Side-chain replacements in a minibinder against a Campylobacterales thioesterase domain-containing protein

The starting design was a 93-residue minibinder that laid three strands and nearby loops against a lysine-rich surface of its target, a thioesterase domain-containing protein from Campylobacterales. The structures, and the binding verdicts drawn from them, were computed rather than measured.

Target sequence: MQNYQVRIYFEDTDCGQIVYHTNYIKYCERARSELFFSQGLKPFLGDSGFVLKSLKADFCSSARLGDLLEVRSELKEMKNASVIMQQDIYRIYNALENRQCDELVFKGEITLAFVDVKNGKIAKIPQQMREVLV

Starting design: SERDRRAKARAKAILRAVLAEFGVELEEDEDDDPDDIFSEYDAEIDGIPWLIAIDHGRVTFIPQPADPADADDPDAVALTRELDARFRRRSNA

Predicted structure:
């Protein structure tokens, strides 16, 4: 499966043409959702879905306007109602230098819980969804 | 943070004590990181499987019977209330 890639546009940056750091979390979420969408599935089941419970993040370098980023996702742990994923973001094209590269920008360890939104309680991850994340 | 680490450690200690009242030991992986503000555990209490979460220092007990409709069974509901009450009493001590 191809990793999720994102081009950096003006809307992704702050006043210094540097990606505003919260956007890396957004790219990670999109990458997770694309694991489902790319297989013709949805990242939710009815009123149940994954909720971000924690993030351990390192902002390793800054991405800039025009860069191309790639989110690389790996399952670290799968439990009955939660998962821990490593999601690292690499710059694969450096727009300022006009060259291909493989430079670490962001490291994130993400804990997700599967939650029934109607009652706010954790719920078992459906088998079909577990198979997507493996 | 140190506050979050202490809250988890306290919640986990109380959870162990509550489970011990039912003769149950908390099953932990080697990967139960004290810095994780969300942790999931499995237990069997009075013949019922349970999903237990510690989430920002709060503990939730969710019965997991083989038939999901059995989660509304009066015995499962009563035991959930009893677990919550025992945890709360020890939290307030």
């Amino acid at each position: 499966m191809q990793n999720y890639q994102v081009r950096i546009y003006f809307e992704d940056t702050d006043c210094g043409q540097i990606v505003y750091h919260t956007n890396y979390i957004k790219y990670c979420e999109r990458a997770r959702s694309e694991l489902f969408f790319s297989q013709g599935l949805k990242p939710f089941l009815g009123d149940s879905g994954f909720v971000l419970k924690s993030l351990k993040a390192d902002f390793c370098s800054s991405a800039r306007l025009g860069d191309l980023l790639e989110v690389r996702s790996e399952l670290k742990e799968m439990k009955n109602a939660s998962v821990i994923m490593q999601q690292d973001i690499y710059r694969i094209y450096n727009a300022l230098e006009n060259r291909q590269c493989d430079e670490l920008v962001f490291k994130g360890e993400i804990t997700l819980a599967f939650v029934d939104v109607k009652n706010g309680k954790i719920a078992k991850i459906p088998q079909q969804m577990r198979e997507v994340l493996v | 943070s140190e506050r979050d680490r202490r809250a988890k450690a306290r919640a986990k200690a109380i959870l162990r004590a509550v489970l011990a009242e039912f003769g149950v030991e908390l099953e932990e992986d080697e990967d139960d990181d004290p810095d994780d503000i969300f942790s999931e555990y499995d237990a069997e209490i009075d013949g019922i499987p349970w999903l237990i979460a510690i989430d920002h220092g709060r503990v939730t007990f969710i019965p997991q019977p083989a038939d999901p409709a059995d989660a509304d069974d009066p015995d499962a509901v009563a035991l959930t209330r009893e677990l919550d009450a025992r945890f709360r009493r020890r939290s307030n001590a």

On the binder's first strand, Phe38 rested against target Lys53, Ser82, Thr111, Ala113 and Ile122, while Glu40 hydrogen-bonded to the target segment from Lys79 to Ser82. Binder Leu51 and Ile62, on the second and third strands, also met target Ile122. Binder Asp29, Asp36 and Asp55 formed salt bridges with target Lys79, Lys56 and Lys53, respectively.

In the first round, the binder was changed by Ile62→Val, and what followed was an enhancement of predicted binding. The third-strand isoleucine had touched target Lys121 and Ile122, whereas valine, one carbon smaller, touched only Lys121. It may have fitted more comfortably, though the contacts alone did not explain the gain. Val62 was carried forward.

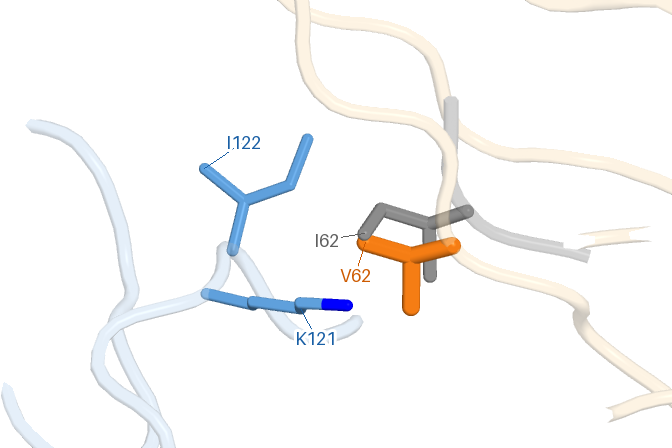
Ile62→Val, with the old side chain in gray, the new one in orange, and target Lys121 and Ile122 in blue. In every panel, a dashed line is a polar contact in that particular model; the text counts only contacts that most of the models share.

Once Leu51→Phe was introduced, the binder was predicted to hold the target far more loosely than the best design so far. Leucine, on the second strand, had nestled against target Asn80, Ala81, Ile122 and Ala123. The variant could not be placed reliably, so crowding by the rigid aromatic ring was only a possible cause. Leu51 stayed.

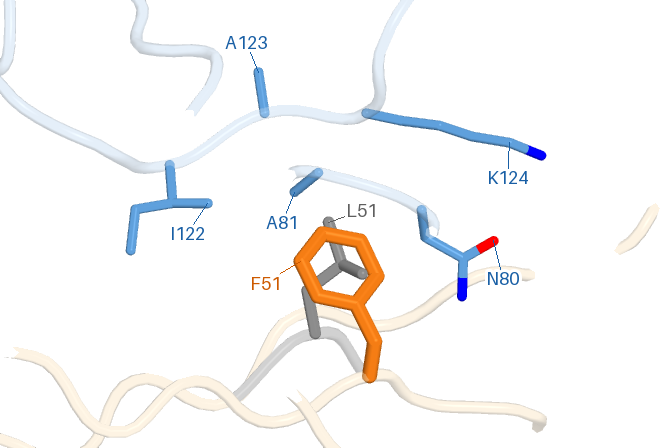
Leu51→Phe beside target Asn80, Ala81 and Ile122 to Lys124.

Under Ile37→Arg + Glu40→Tyr, modelled binding was far worse, and no dependable arrangement of the complex emerged. The loop isoleucine had leaned on target Ser54, and the glutamate had hydrogen-bonded to the backbone of target Asn80, Ala81 and Ser82. Tyrosine probably could not reproduce that network, and arginine added positive charge near target lysines. Either could have been responsible, and both were dropped.

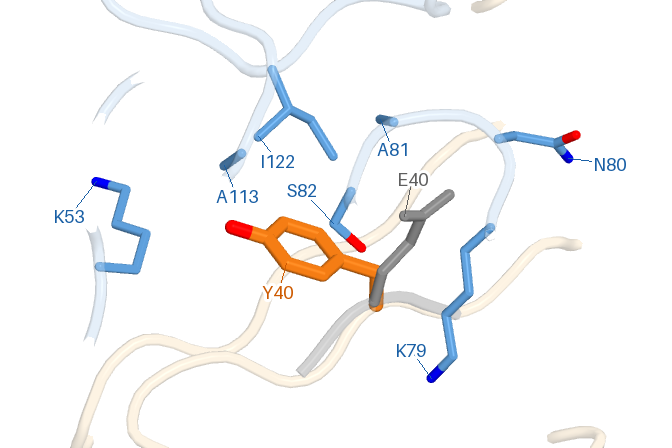
Glu40→Tyr, laid onto the earlier design's pose, with target Lys79 to Ser82 and Ile122.

For Thr60→Asp, the computed call was no real difference. Threonine on the third strand had lain against target Lys121, while aspartate only grazed target Gly120 and Lys121. Placing an acid near a lysine did not produce a salt bridge here, and Thr60 was retained.

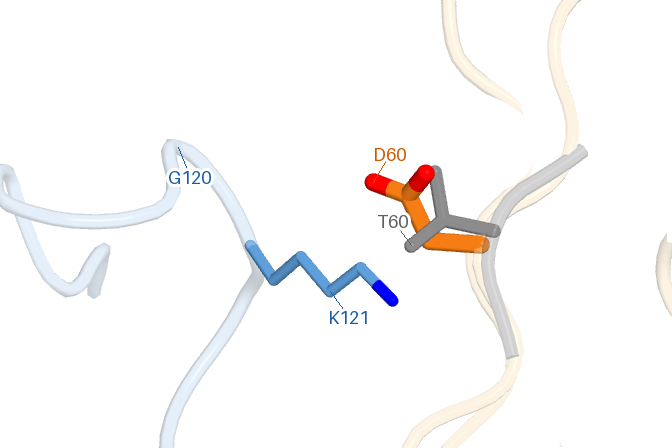
Thr60→Asp with target Gly120 and Lys121.

It seemed that Asp36→Asn + Gln64→Asp left predicted affinity higher. In one binder loop, Asn36 exchanged the salt bridge to target Lys56 for hydrogen bonds to target Ser54 and Thr111. In another, Asp64 formed a salt bridge with target Lys124, which glutamine had only brushed. Binder Ile37 and Leu51 lost touch with target Ser54 and Ala81, respectively. The new polar pairings plausibly outweighed the losses, and the replacements went forward together, their separate contributions unknown.

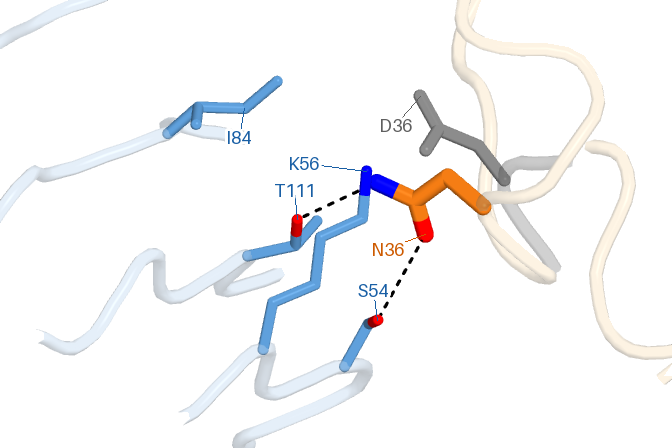
Asp36→Asn among target Ser54, Lys56, Ile84 and Thr111.

The binder was next changed by Asp42→Ser, with little net effect on predicted binding. Both side chains hydrogen-bonded from the first strand to target Asn80, suggesting that a neutral hydroxyl could serve as well as a carboxylate. Asp42 remained.

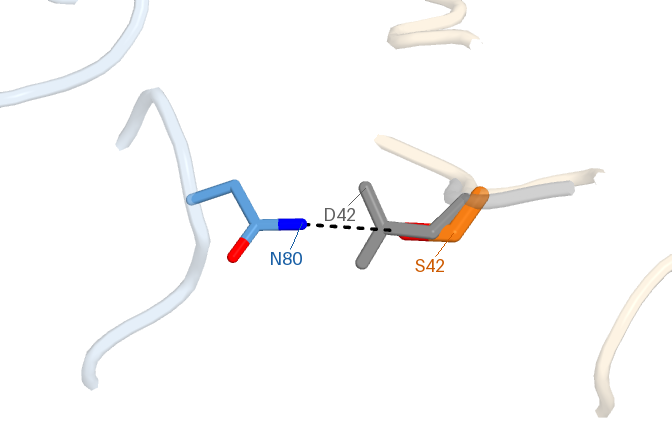
Asp42→Ser next to target Asn80.

With Asn36→Asp + Asp55→Ser in place, the modelled binder held the target more loosely. Asp36 regained the salt bridge to target Lys56 but gave up the hydrogen bonds to target Ser54 and Thr111. On the second strand, the short, neutral Ser55 scarcely reached target Lys53, the aspartate's salt-bridge partner. Either loss could have mattered, and neither replacement was kept.

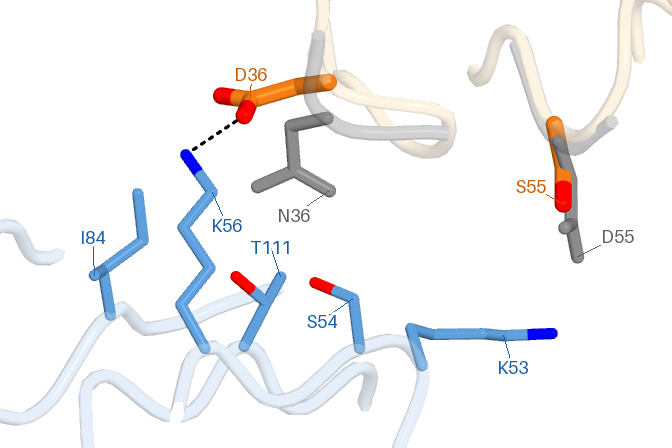
Asn36→Asp + Asp55→Ser with target Lys53, Ser54, Lys56 and Thr111.

Under Asp64→Glu, predicted binding was worse. Aspartate had lain against target Lys124 in a salt bridge, but glutamate hardly met it, and binder Asn36 also lost its hydrogen bond to target Ser54. Since the charge was unchanged, the extra methylene probably carried the carboxylate out of position. Asp64 stayed.

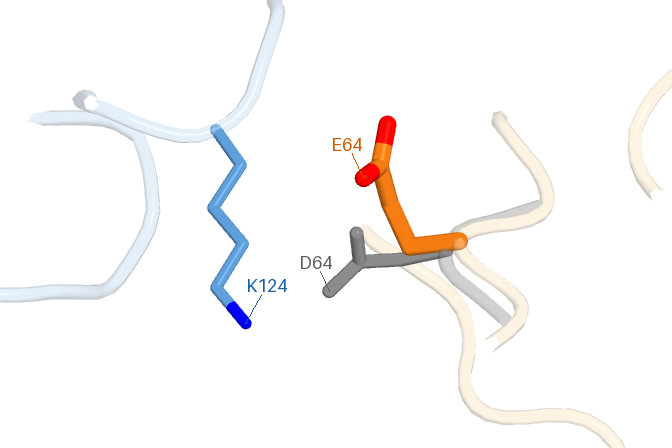
Asp64→Glu beside target Lys124.

For Leu51→Asn + Asp55→Ser, the computed call was far worse. Leucine had fitted against target Asn80, Ile122, Ala123 and Lys124, whereas the polar asparagine only skimmed Asn80 and Ile122. Serine again forfeited the salt bridge to target Lys53. The second strand thus appeared to lose both nonpolar packing and charge pairing, and the variant was set aside.

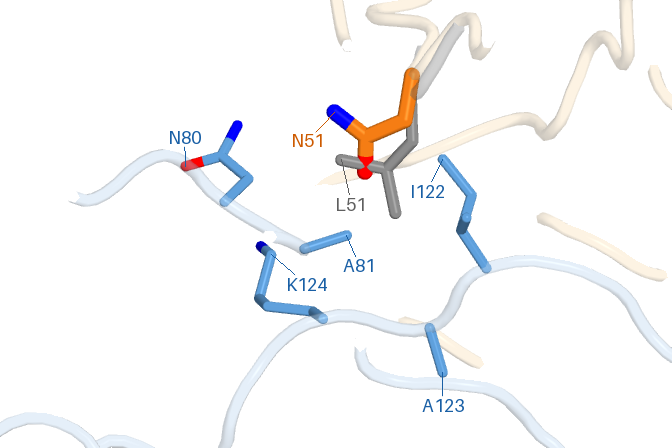
Leu51→Asn with target Asn80, Ala81 and Ile122 to Lys124.

Leu51→Met seemed to leave predicted affinity about where it was. Methionine kept contact with target Asn80 and Lys124 but not Ile122 or Ala123, while binder Val62 picked up target Ile122. A flexible nonpolar chain of about leucine's size was apparently acceptable, perhaps helped by that neighbour. Leu51 was retained.

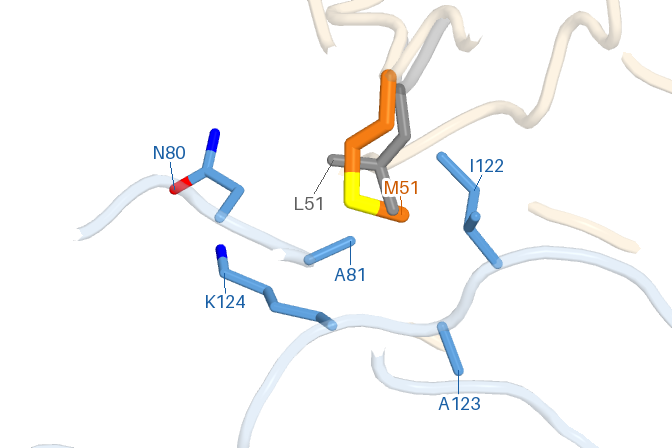
Leu51→Met near target Asn80, Ala81 and Ile122 to Lys124.

The binder was then changed by Asp42→Gln + Thr60→Val, and no appreciable change in computed binding followed. Glutamine preserved the hydrogen bond to target Asn80. Valine, similar to threonine in shape, preserved the contact with target Lys121, which suggested that the hydroxyl was dispensable. Neither replacement went forward.

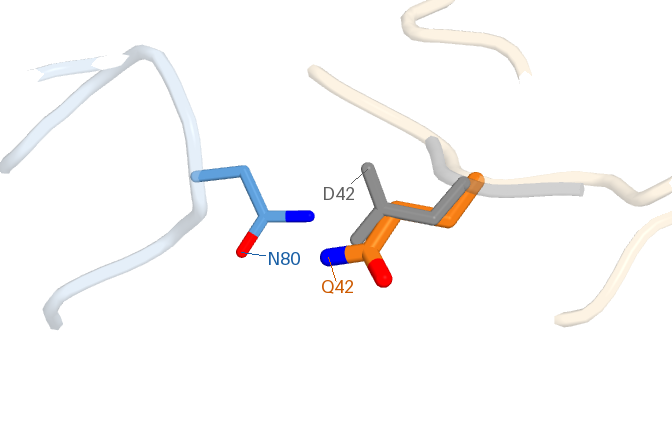
Asp42→Gln with target Asn80.

Once Ile37→Pro was introduced, the binder was predicted to hold the target more tightly. In the best design so far, this loop isoleucine had made only glancing contact with target Lys53, whereas proline settled against target Ser54. Its ring may also have steadied the backbone just ahead of binder Phe38. Pro37 was carried forward, although binder Asn36 lost its hydrogen bond to target Ser54 and binder Leu51 its contact with target Ala123.

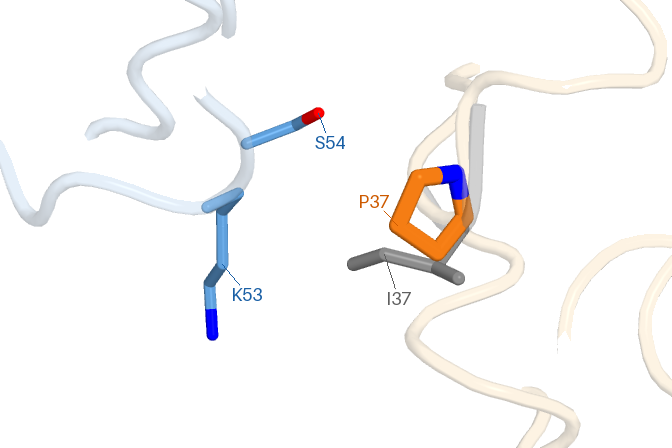
Ile37→Pro beside target Lys53 and Ser54.

Under Leu51→Ala + Phe61→Tyr, modelled binding was far worse. Of leucine's contacts with target Asn80, Ile122 and Lys124, alanine kept only a trace at Ile122. On the third strand, phenylalanine had grazed target Lys121, and tyrosine found no lasting partner. Binder Val62 gained contact with target Ile122, and binder Asp64 a hydrogen bond to target Asn80. Lost leucine packing seemed the likelier cause, though it was not isolated, and both replacements were dropped.

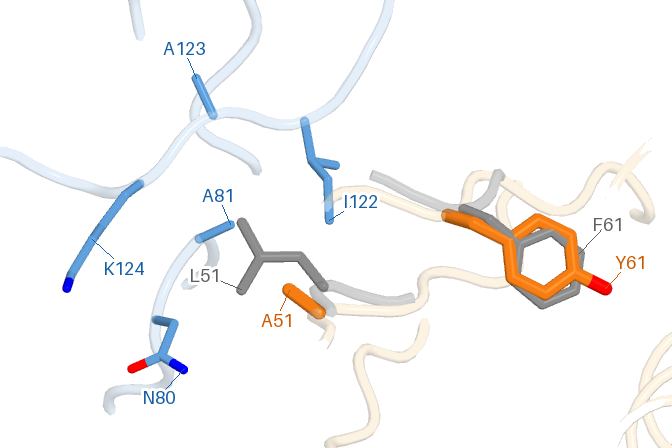
Leu51→Ala + Phe61→Tyr with target Asn80, Ala81 and Ile122 to Lys124.

For Asp33→Trp + Asp55→Asn, the computed call was worse. The loop residue Asp33 had paired with target Lys56 while lying near the like charge of target Glu109. Tryptophan spread over both and over target Ile84, and nearby binder residues gained contacts too. Asn55, however, scarcely met target Lys53. The added packing apparently did not repay the lost salt bridges, so both aspartates stayed.

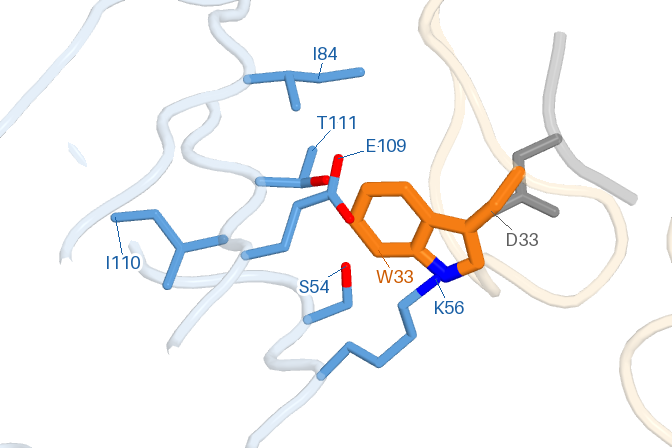
Asp33→Trp among target Lys56, Ile84, Glu109 and their neighbours.

It appeared that Asp33→Asn + Val62→Ile left predicted affinity lower. Asparagine removed the like-charge pairing with target Glu109, but also the salt bridge to target Lys56, and made no persistent contact. Isoleucine met target Lys121 as valine had, while binder Leu51 came away from target Ile122. The result agreed with the earlier preference for valine, leaving the effect of Asn33 uncertain. Neither was kept.

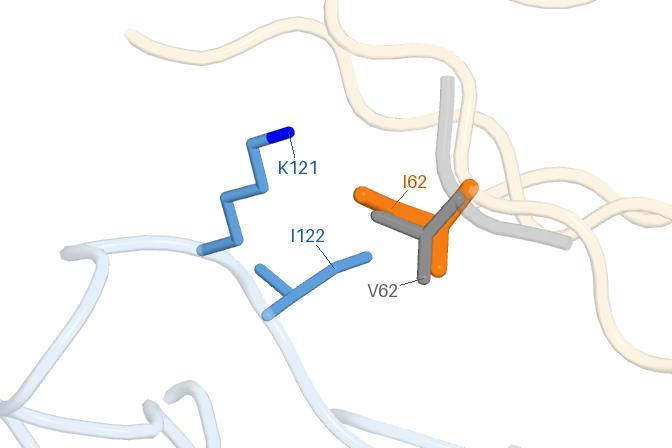
Val62→Ile with target Lys121 and Ile122.

When the binder was changed by Asn36→Asp + Asp64→Gln, what followed was an impairment of predicted binding. Asp36 hydrogen-bonded to target Ser54 and Thr111, where asparagine had by then reached only Thr111. Gln64 lay against target Lys124 without a salt bridge, and binder Leu51 lost target Asn80. The missing charge pair was a plausible cause, although this double reversion could not establish it. Asn36 and Asp64 remained.

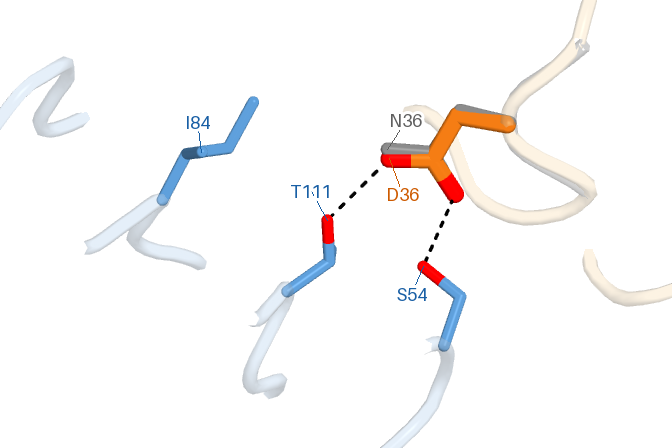
Asn36→Asp near target Ser54, Ile84 and Thr111.

With Val62→Leu in place, the binder was expected to hold the target more loosely. Leucine reached target Ile122 instead of Lys121, while binder Leu51 lost target Ile122 and binder Thr60 lost target Lys121. As with isoleucine, a larger side chain here may have disturbed the fit of its neighbours. Val62 stayed.

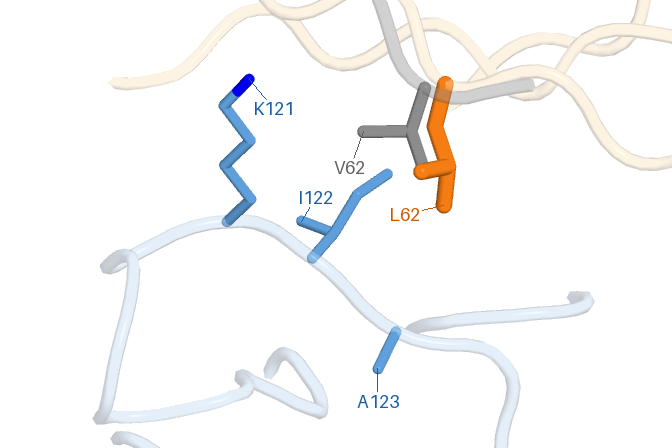
Val62→Leu beside target Lys121, Ile122 and Ala123.

Under Glu40→Gln, predicted binding was essentially unaffected. Glutamine kept the main-chain hydrogen bond to target Lys79 and the bonds to the backbone of target Asn80 and Ala81, but not those to Ser82. Nearby packing shifted, with binder Leu51 trading target Asn80 for Ala81 and Ala123. Reach and hydrogen bonding seemed to matter more here than charge. Glu40 was retained.

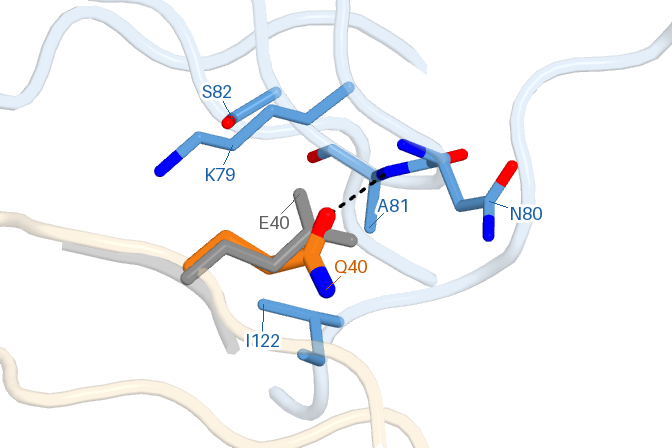
Glu40→Gln with target Lys79 to Ser82 and Ile122.

For Ala53→Leu, the computed call was worse. Both residues touched target Ile122 from the second strand, but with leucine there, binder Leu51 lost that contact and binder Thr60 and Val62 parted from target Lys121. The extra bulk probably propped the surfaces apart, and Ala53 was kept.

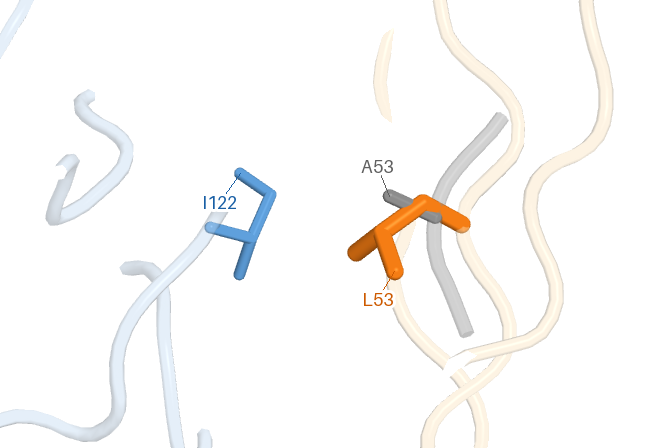
Ala53→Leu next to target Ile122.

The best design overall carried Asp36→Asn + Ile37→Pro + Ile62→Val + Gln64→Asp. Its predicted binding was far better than that of the starting design, and its interface was modelled with confidence.

Final design: SERDRRAKARAKAILRAVLAEFGVELEEDEDDDPDNPFSEYDAEIDGIPWLIAIDHGRVTFVPDPADPADADDPDAVALTRELDARFRRRSNA

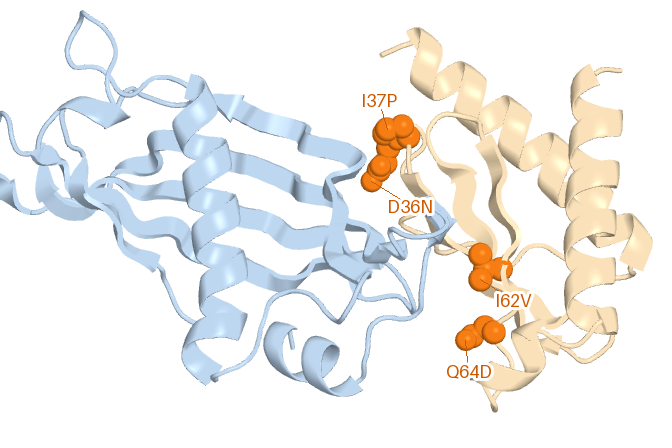
The whole final complex, with the target in pale blue, the binder in pale orange, and side chains that differ from the start as orange spheres.

Taken together, the predictions favored a closely fitted nonpolar patch around target Lys121 and Ile122. On the binder, that meant leucine or methionine at 51, a small alanine at 53 and valine at 62, alongside Phe38, which made broad contact but was never varied. Extra bulk fared poorly as Phe51, Leu53, Ile62 or Leu62, and so did the paired replacements containing Ala51 or Asn51.

Around that patch, the predictions favored binder aspartates within reach of target lysines: Asp64 for Lys124, where glutamate was no substitute, and, on the evidence of paired replacements only, Asp55 for Lys53 and perhaps Asp33 for Lys56. They also favored proline at binder position 37, Asn36 in company with Asp64, and glutamate or glutamine at 40 to hydrogen-bond with the backbone of the target loop at Asn80 and Ala81. Binder positions 42 and 60 were the permissive ones, accepting each replacement tried with little predicted change.